The target is NosL, a copper chaperone from Pseudomonadota.

Target sequence: MRRALVAAALLSAFLLANCKKEQDAPPPAPYALTSEAIGRYCGMNVLEHPGPKGQIILDAQVPEPIWFSSARDALAFTMLPEEPKDIAAIYVSDMSKAPSWEKPGENNWIDARKAFYVIGSSLRGGMGAEEAVPFSTEEGARQFSTENGGRVVSFGQVPQDYVLGAGGVEPTTTSPIDAEEKVEGRDHG

Starting minibinder sequence: MERLTEEELVEIYMLAEELERRAEEIERLKREYVELKQRLKELAGGDSEEREELKRRLKEVEAKMYNESWAYMLAKARYVQLLRKQ

A model of the two together, with the target as the first chain:
């Protein structure tokens, strides 16, 4: 009786510990880019544009990733208040392994949350906007920044204003007091 | 209860109008984009000069769609932010 009760207690404690540690399911595997991949924010085929790409998998049970024409656009998804926040995985192209800027690779993905990013470099994303260029290693990111400018940040250090707005559009004024952006021409675009 | 300022109320109205206008333009551009993609598919193996001209038009439409979609998303983010203050 005492041995059975102790065995049952140990088994229950072991199961609880297992639930806490071993029930973190791995994130779903990324999908390869296809000729049908349409970017969330660009509305266009992502394979026809250069630079790193992104994909978000909302639900591991739904084989429909959200595609992004750039890593910056994928990061924006995580920051925009109207987008879903509960995601199963986010992937970006590993530019340390990309054959070229023009061809980032159709199955060349790294976990965006673990990537290093170069922000403020001279290279523009495929749609002509500033990019957060992703790398699997800090060394690869530093080498890129030495060659192309910018600074290396981790995923959590990518500034929201760099991704969402002010960094992508040059102000027409010289100071925050004069930061009232002139509407002439800006809204027309 | 903390409420929107008069300036914020005006901003909500202006953003609602902007969102509607940009959504209409995005839809127009999407139709043009689909038409151009279809024409390029129909010209596969056809006249190279006509295909190159359609590719140039397609890139122009692509840039406009991206710029409009991005501006819409930023306006929407501000709009949602203001509505949540009510």
């Amino acid at each position: 009786m005492r041995r059975a009760l102790v065995a049952a207690a140990l088994l229950s404690a072991f199961l609880l510990a297992n639930c806490k540690k071993e029930q973190d399911a791995p994130p779903p595997a990324p999908y390869a880019l296809t000729s049908e991949a349409i970017g969330r924010y660009c509305g266009m085929n992502v394979l026809e544009h250069p630079g790193p790409k992104g994909q978000i998998i909302l639900d591991a049970q739904v084989p429909e990733p959200i595609w992004f024409s750039s890593a910056r656009d994928a990061l924006a998804f995580t920051m925009l208040p109207e987008e879903p926040k509960d995601i199963a995985a986010i992937y970006v192209s590993d530019m340390s392994k990309a054959p070229s800027w023009e061809k980032p690779g159709e199955n060349n993905w790294i976990d965006a949350r673990k990537a290093f990013y170069v922000i403020g470099s001279s290279l523009r994303g495929g749609m002509g906007a500033e990019e957060a260029v992703p790398f699997s290693t800090e060394e690869g990111a530093r080498q890129f920044s030495t060659e192309n400018g910018g600074r290396v940040v981790s995923f959590g250090q990518v500034p929201q204003d760099y991704v969402l707005g002010a960094g992508g559009v040059e102000p027409t004024t010289t100071s925050p007091i004069d930061a009232e952006e002139k509407v002439e021409g800006r809204d027309h675009g | 209860m903390e409420r929107l300022t008069e300036e914020e109320l005006v901003e909500i109205y202006m953003l609602a109008e902007e969102l509607e206008r940009r959504a209409e333009e995005i839809e127009r551009l999407k139709r043009e984009y689909v038409e151009l993609k279809q024409r390029l598919k129909e010209l596969a193996g056809g006249d190279s000069e006509e295909r190159e001209e359609l590719k140039r038009r397609l890139k122009e439409v692509e840039a406009k769609m991206y710029n409009e979609s991005w501006a819409y998303m930023l306006a929407k983010a501000r709009y949602v932010q203001l509505l949540r203050k009510q």

All structures and binding effects described here come from computational models and are not experimental measurements.

Step 1 introduces R84F into the starting design, the initial template, and predicted binding is essentially unchanged. R84, on binder helix 2, hydrogen-bonds to the backbone of target P81, whereas F84 makes no persistent contact. That bond therefore appears dispensable. The template keeps R84.

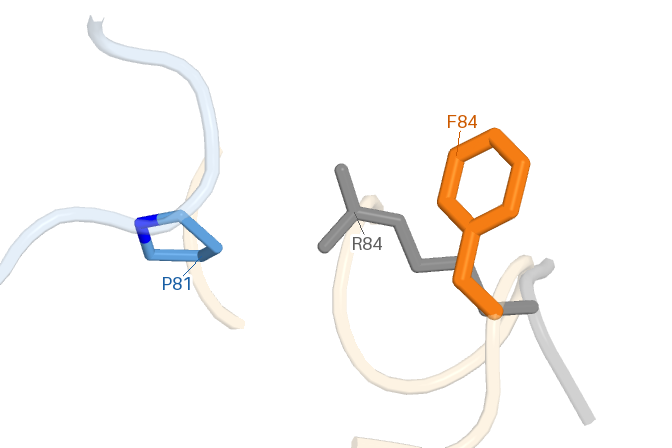
R84F beside target P81, with the old side chain in gray, the new one in orange and target residues in blue. The close-ups each come from a single predicted structure, whose polar contacts are dashed; a bond that most other predictions lack is treated as absent in the text.

Step 2 combines L9I, L29Y, Y33R and W70F, and the variant performs on a par with the template in silico. Binder positions 9 and 29, on helix 1, lack stable target contacts before and after. R33 preserves the tyrosine's packing against target M44 and adds a salt bridge to target E48. On helix 2, W70 contacts target Y41, R72, A76 and L164, of which the smaller F70 retains only A76 and L164. A gain at 33 may offset a loss at 70, but the effects are not separated. None of the mutations is kept.

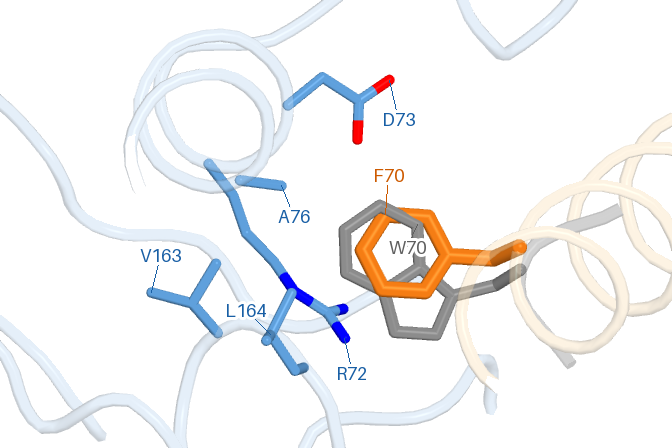
W70F with target R72, D73, A76, V163 and L164, the old binder superposed on the new pose.

Step 3 tests E62N, and predicted binding is much weaker. Binder E62, on helix 2, lies against target M44 and hydrogen-bonds to target H49, although it also sits near the like charge of target E48. Asparagine removes that charge, yet the variant cannot be placed reliably on the target. The shorter side chain may fail to reach M44 and H49, a cost that would outweigh any relief from repulsion. E62 stays.

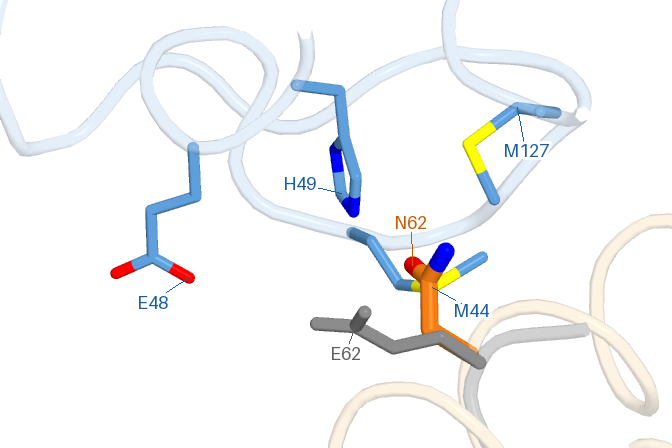
E62N with target M44, E48, H49 and M127, the variant superposed on the earlier design's pose.

In step 4, Y33F, Y66D, M73F and R84Q together are computed to be strongly unfavorable, and no dependable binding mode emerges. In the template, binder Y33 contacts target M44, binder M73 contacts target Y41 and E82, and binder R84 bonds to the target backbone. Binder Y66, on helix 2, is more extensively engaged, resting against target C42, D73 and M127 and hydrogen-bonding to R72 and D73. Aspartate would remove its ring and bring a negative charge toward target D73. Y66D is thus a plausible cause, though it is not tested alone. The set is discarded.

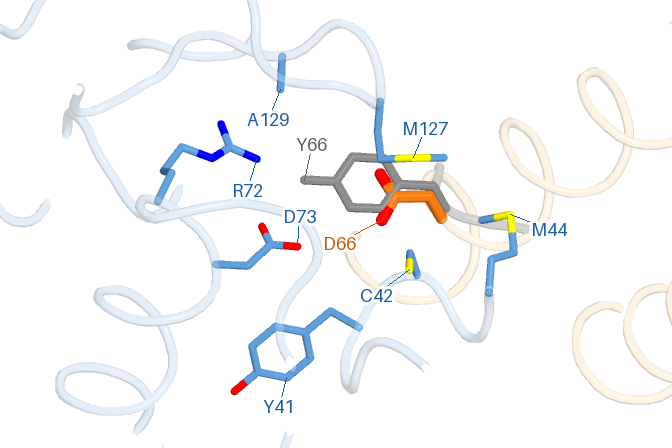
Y66D with target Y41, C42, M44, R72, D73, M127 and A129, the variant superposed on the earlier design's pose.

Step 5 makes V80A, which underperforms the template in silico. Binder V80, on helix 2, only grazes target P81. With alanine the binder shifts, and A80 lies against target E82. The valine's bulk may help set how the helix rests on this loop, although so light a contact does not fully explain the result. V80 is retained.

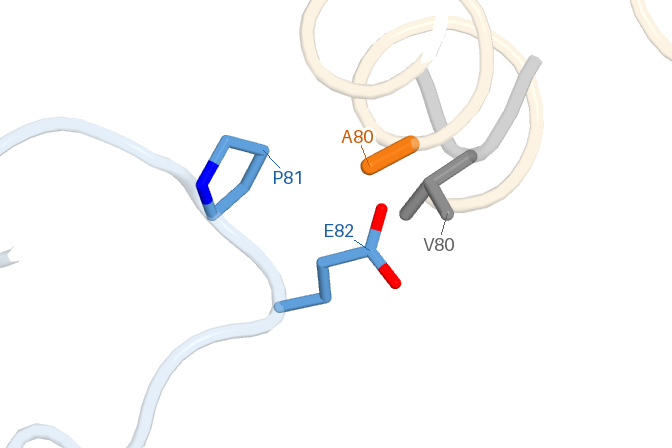
V80A with target P81 and E82.

Step 6 applies K37P, L74V, A77L and R84H, giving much weaker predicted binding and an uncertain placement. K37P removes a salt bridge to target E48 and puts a helix-disrupting proline into binder helix 1. On helix 2, L74V shortens the side chain touching target L164, A77L enlarges the one against target P81, and R84H replaces the hydrogen-bond donor to the P81 backbone. Any of the first three could plausibly disturb the fit. The template is unchanged.

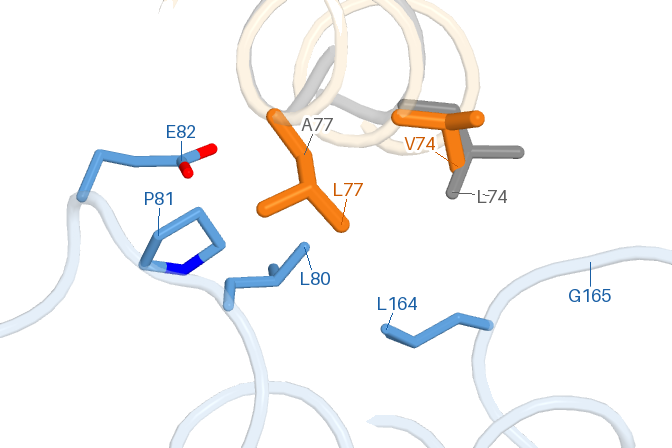
A77L and L74V with target L80, P81, E82, L164 and G165, the variant superposed on the earlier design's pose.

Step 7 examines W70R alone, and the mutation is computed to be unfavorable. Binder W70 spreads its indole across target Y41, A76, L164 and R72, while the arginine variant has no well-defined position on the target. A flexible cation is probably a poor substitute on a largely nonpolar patch that already includes an arginine. W70 remains.

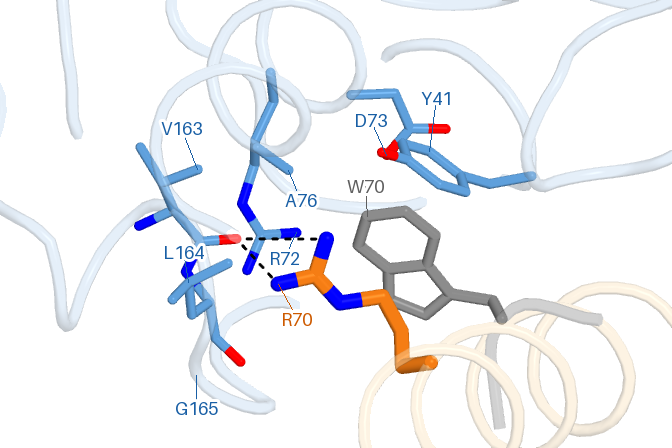
W70R with target Y41, R72, D73, A76, V163, L164 and G165.

Step 8 groups R22N, Y33N, M65F and W70R; this variant underperforms by a wide margin in silico, with no reliable docking arrangement. Binder R22 has no lasting target contact, but binder Y33 and M65 both rest on target M44, from helices 1 and 2 respectively. Shrinking one and replacing the other with a rigid ring may compound the loss of the tryptophan, although the individual contributions are unresolved. All four are dropped.

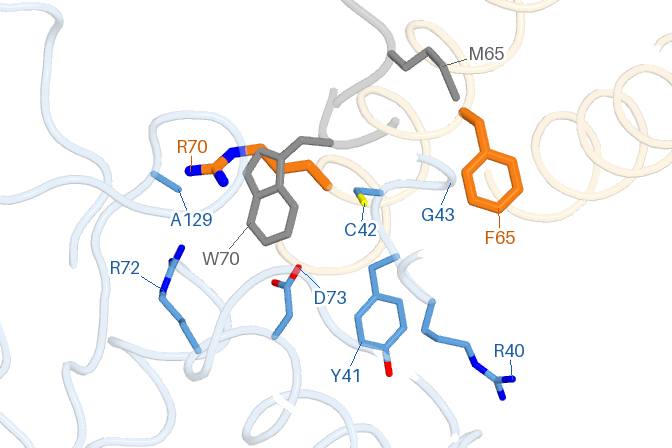
W70R and M65F with target R40, Y41, C42, G43, R72, D73 and A129.

With M14E, W70M, M73V and K76Y in step 9, predicted binding is weaker and the binder moves on the target. Binder M70 merely brushes target D73 and V163, in place of the tryptophan's broad packing. Binder V73 keeps the contact with target Y41 and exchanges E82 for L80. Binder Y76 touches target E82 as the lysine does, and position 14 makes no stable contact in either form. Loss of the indole is a likely contributor, and it could mask the effects of the other mutations. None is carried forward.

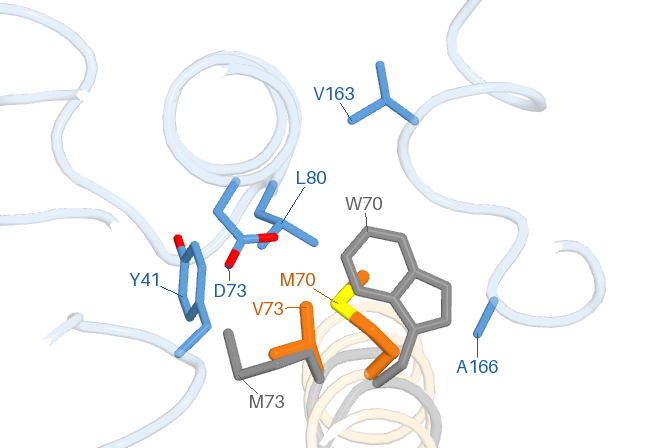
W70M and M73V with target Y41, D73, L80, V163 and A166, the old binder superposed on the new pose.

Step 10 introduces A77R, which is computed to be highly unfavorable. Binder A77 sits directly against target P81, and the model cannot settle on a complex for the arginine variant. There may be room only for a small side chain here, a reading consistent with the leucine-containing variant of step 6. The alanine is kept.

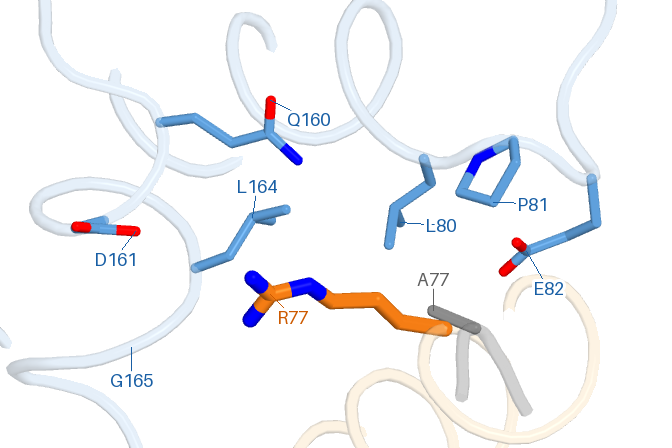
A77R with target L80, P81, E82, Q160, D161, L164 and G165.

In step 11, W70K greatly underperforms in silico and leaves the binder's placement unresolved. Like arginine, lysine offers no aromatic ring to cover target Y41, A76 and L164, and it would bring a positive charge toward target R72. The variants at binder position 70 together suggest a need for a broad, uncharged aromatic surface. The template keeps W70.

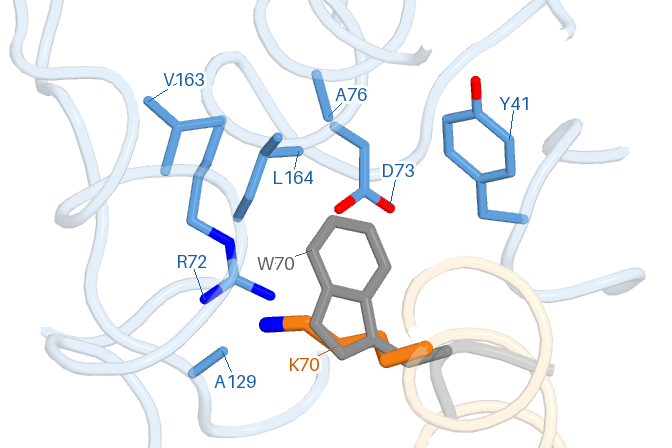
W70K with target Y41, R72, D73, A76, A129, V163 and L164, the variant superposed on the earlier design's pose.

Step 12 combines L19M, Y33R, V34A and M65Q, and predicted binding is stronger. Binder R33 again adds a salt bridge to target E48, and binder Q65 gains a hydrogen bond to the backbone of target C42. Both preserve their predecessors' packing on target M44. Binder positions 19 and 34 have no persistent target contacts before or after, and binder K76 loses its contact with target E82. Adding polar interactions without giving up packing plausibly explains the gain, though no single mutation can be credited. The variant, with all four mutations, becomes the template.

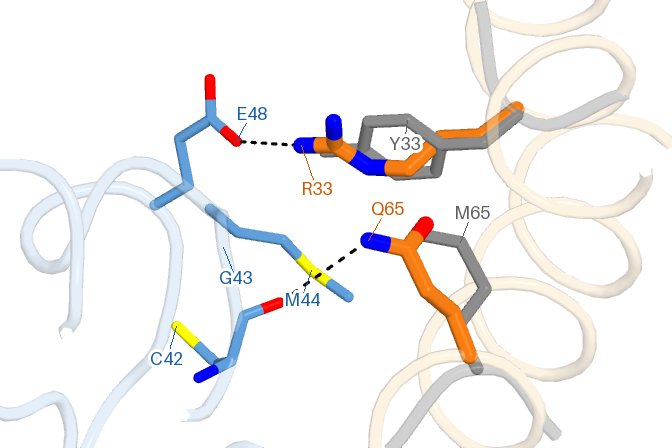
Y33R and M65Q with target C42, G43, M44 and E48, the old binder superposed on the new pose.

Step 13 applies K37L, L74E, A77G and R84G, a set computed to be severely unfavorable, with no trustworthy model of the complex. Leucine cannot maintain the salt bridge from binder position 37 to target E48, and L74E would place a charge against the nonpolar target L164. The glycines remove the side chains that contact target P81 and may also loosen binder helix 2. These effects cannot be disentangled, and the template stands.

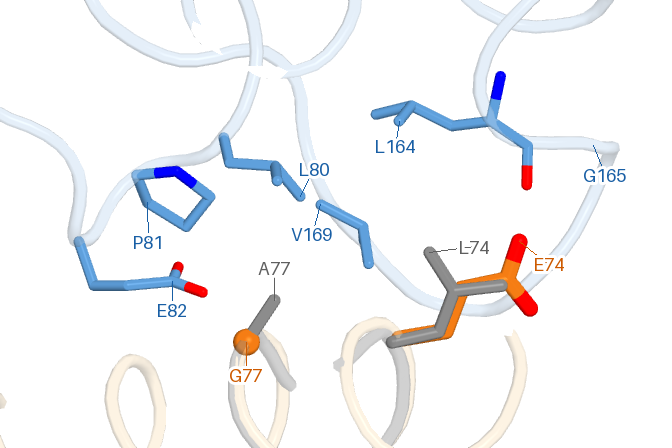
A77G and L74E with target L80, P81, E82, L164, G165 and V169, the variant superposed on the earlier design's pose.

Step 14 tests Q65D, and predicted binding is weaker. Binder D65 still touches target M44, but the hydrogen bond to the target C42 backbone disappears. Aspartate is shorter and charged, and it lacks the glutamine's amide donor. The result supports a role for that bond, although the added charge may also matter. Q65 is retained.

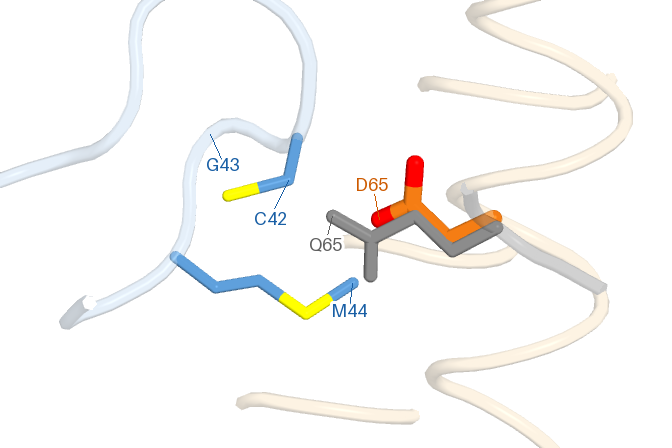
Q65D with target C42, G43 and M44.

Step 15 makes M73V alone, and the variant outperforms the template in silico. In this background binder M73 contacts target Y41 and L80, and V73 has the same partners, so the contacts do not explain the gain. A compact, less flexible side chain may simply fit this nonpolar spot better. The same mutation is part of the unfavorable set in step 9, which illustrates how little a combined result says about each member. V73 is adopted.

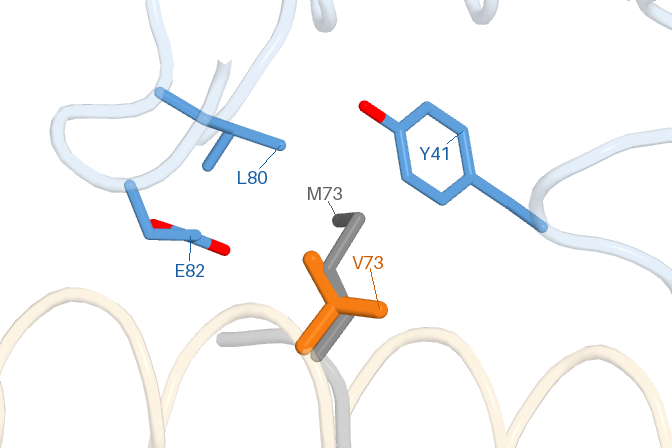
M73V with target Y41, L80 and E82.

The best design overall is that of step 15, carrying L19M, Y33R, V34A, M65Q and M73V. Its predicted binding is much stronger than that of the starting design, and its interface is modelled with confidence.

Final sequence: MERLTEEELVEIYMLAEEMERRAEEIERLKRERAELKQRLKELAGGDSEEREELKRRLKEVEAKQYNESWAYVLAKARYVQLLRKQ

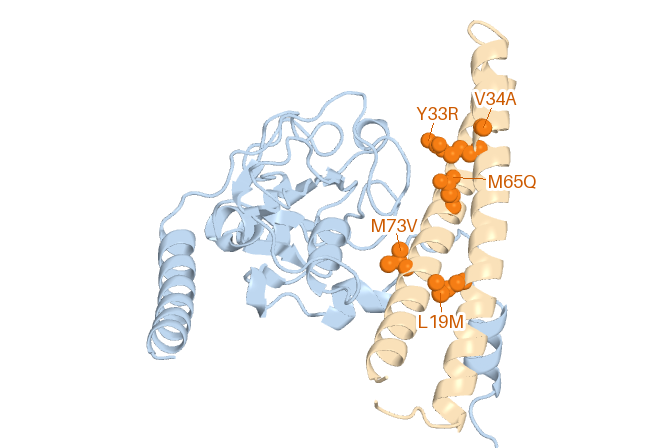
The final complex, with the target in pale blue, the binder in pale orange and side chains that differ from the start as orange spheres.

For this target, the predictions favor an interface carried mainly by binder helix 2, with two aromatic residues at its center. Binder W70 covers target Y41, R72, A76, L164 and G167, while binder Y66 lies against target C42, D73, M127 and A129 and hydrogen-bonds to R72 and D73. Beside them, the models favor compact valine at 73 against target Y41 and L80, and retain leucine at 74 against target L164, small alanine at 77 against target P81 and valine at 80 by target E82.

Around target M44, the predictions favor long polar side chains that can also pack: binder R33, E62 and Q65. Binder R33 and K37, on helix 1, supply positive charges for target E48. The hydrogen bonds from binder E62 to target H49 and from binder Q65 to the target C42 backbone do not persist in the final model, so their importance is uncertain, and the bond from binder R84 appears optional.

The single mutations computed to be unfavorable argue against a cation at binder position 70, arginine at 77, asparagine at 62, aspartate at 65 and alanine at 80. Acidic residues at 66 or 74, proline at 37 and glycines in helix 2 also look best avoided, although that evidence comes only from combined mutations.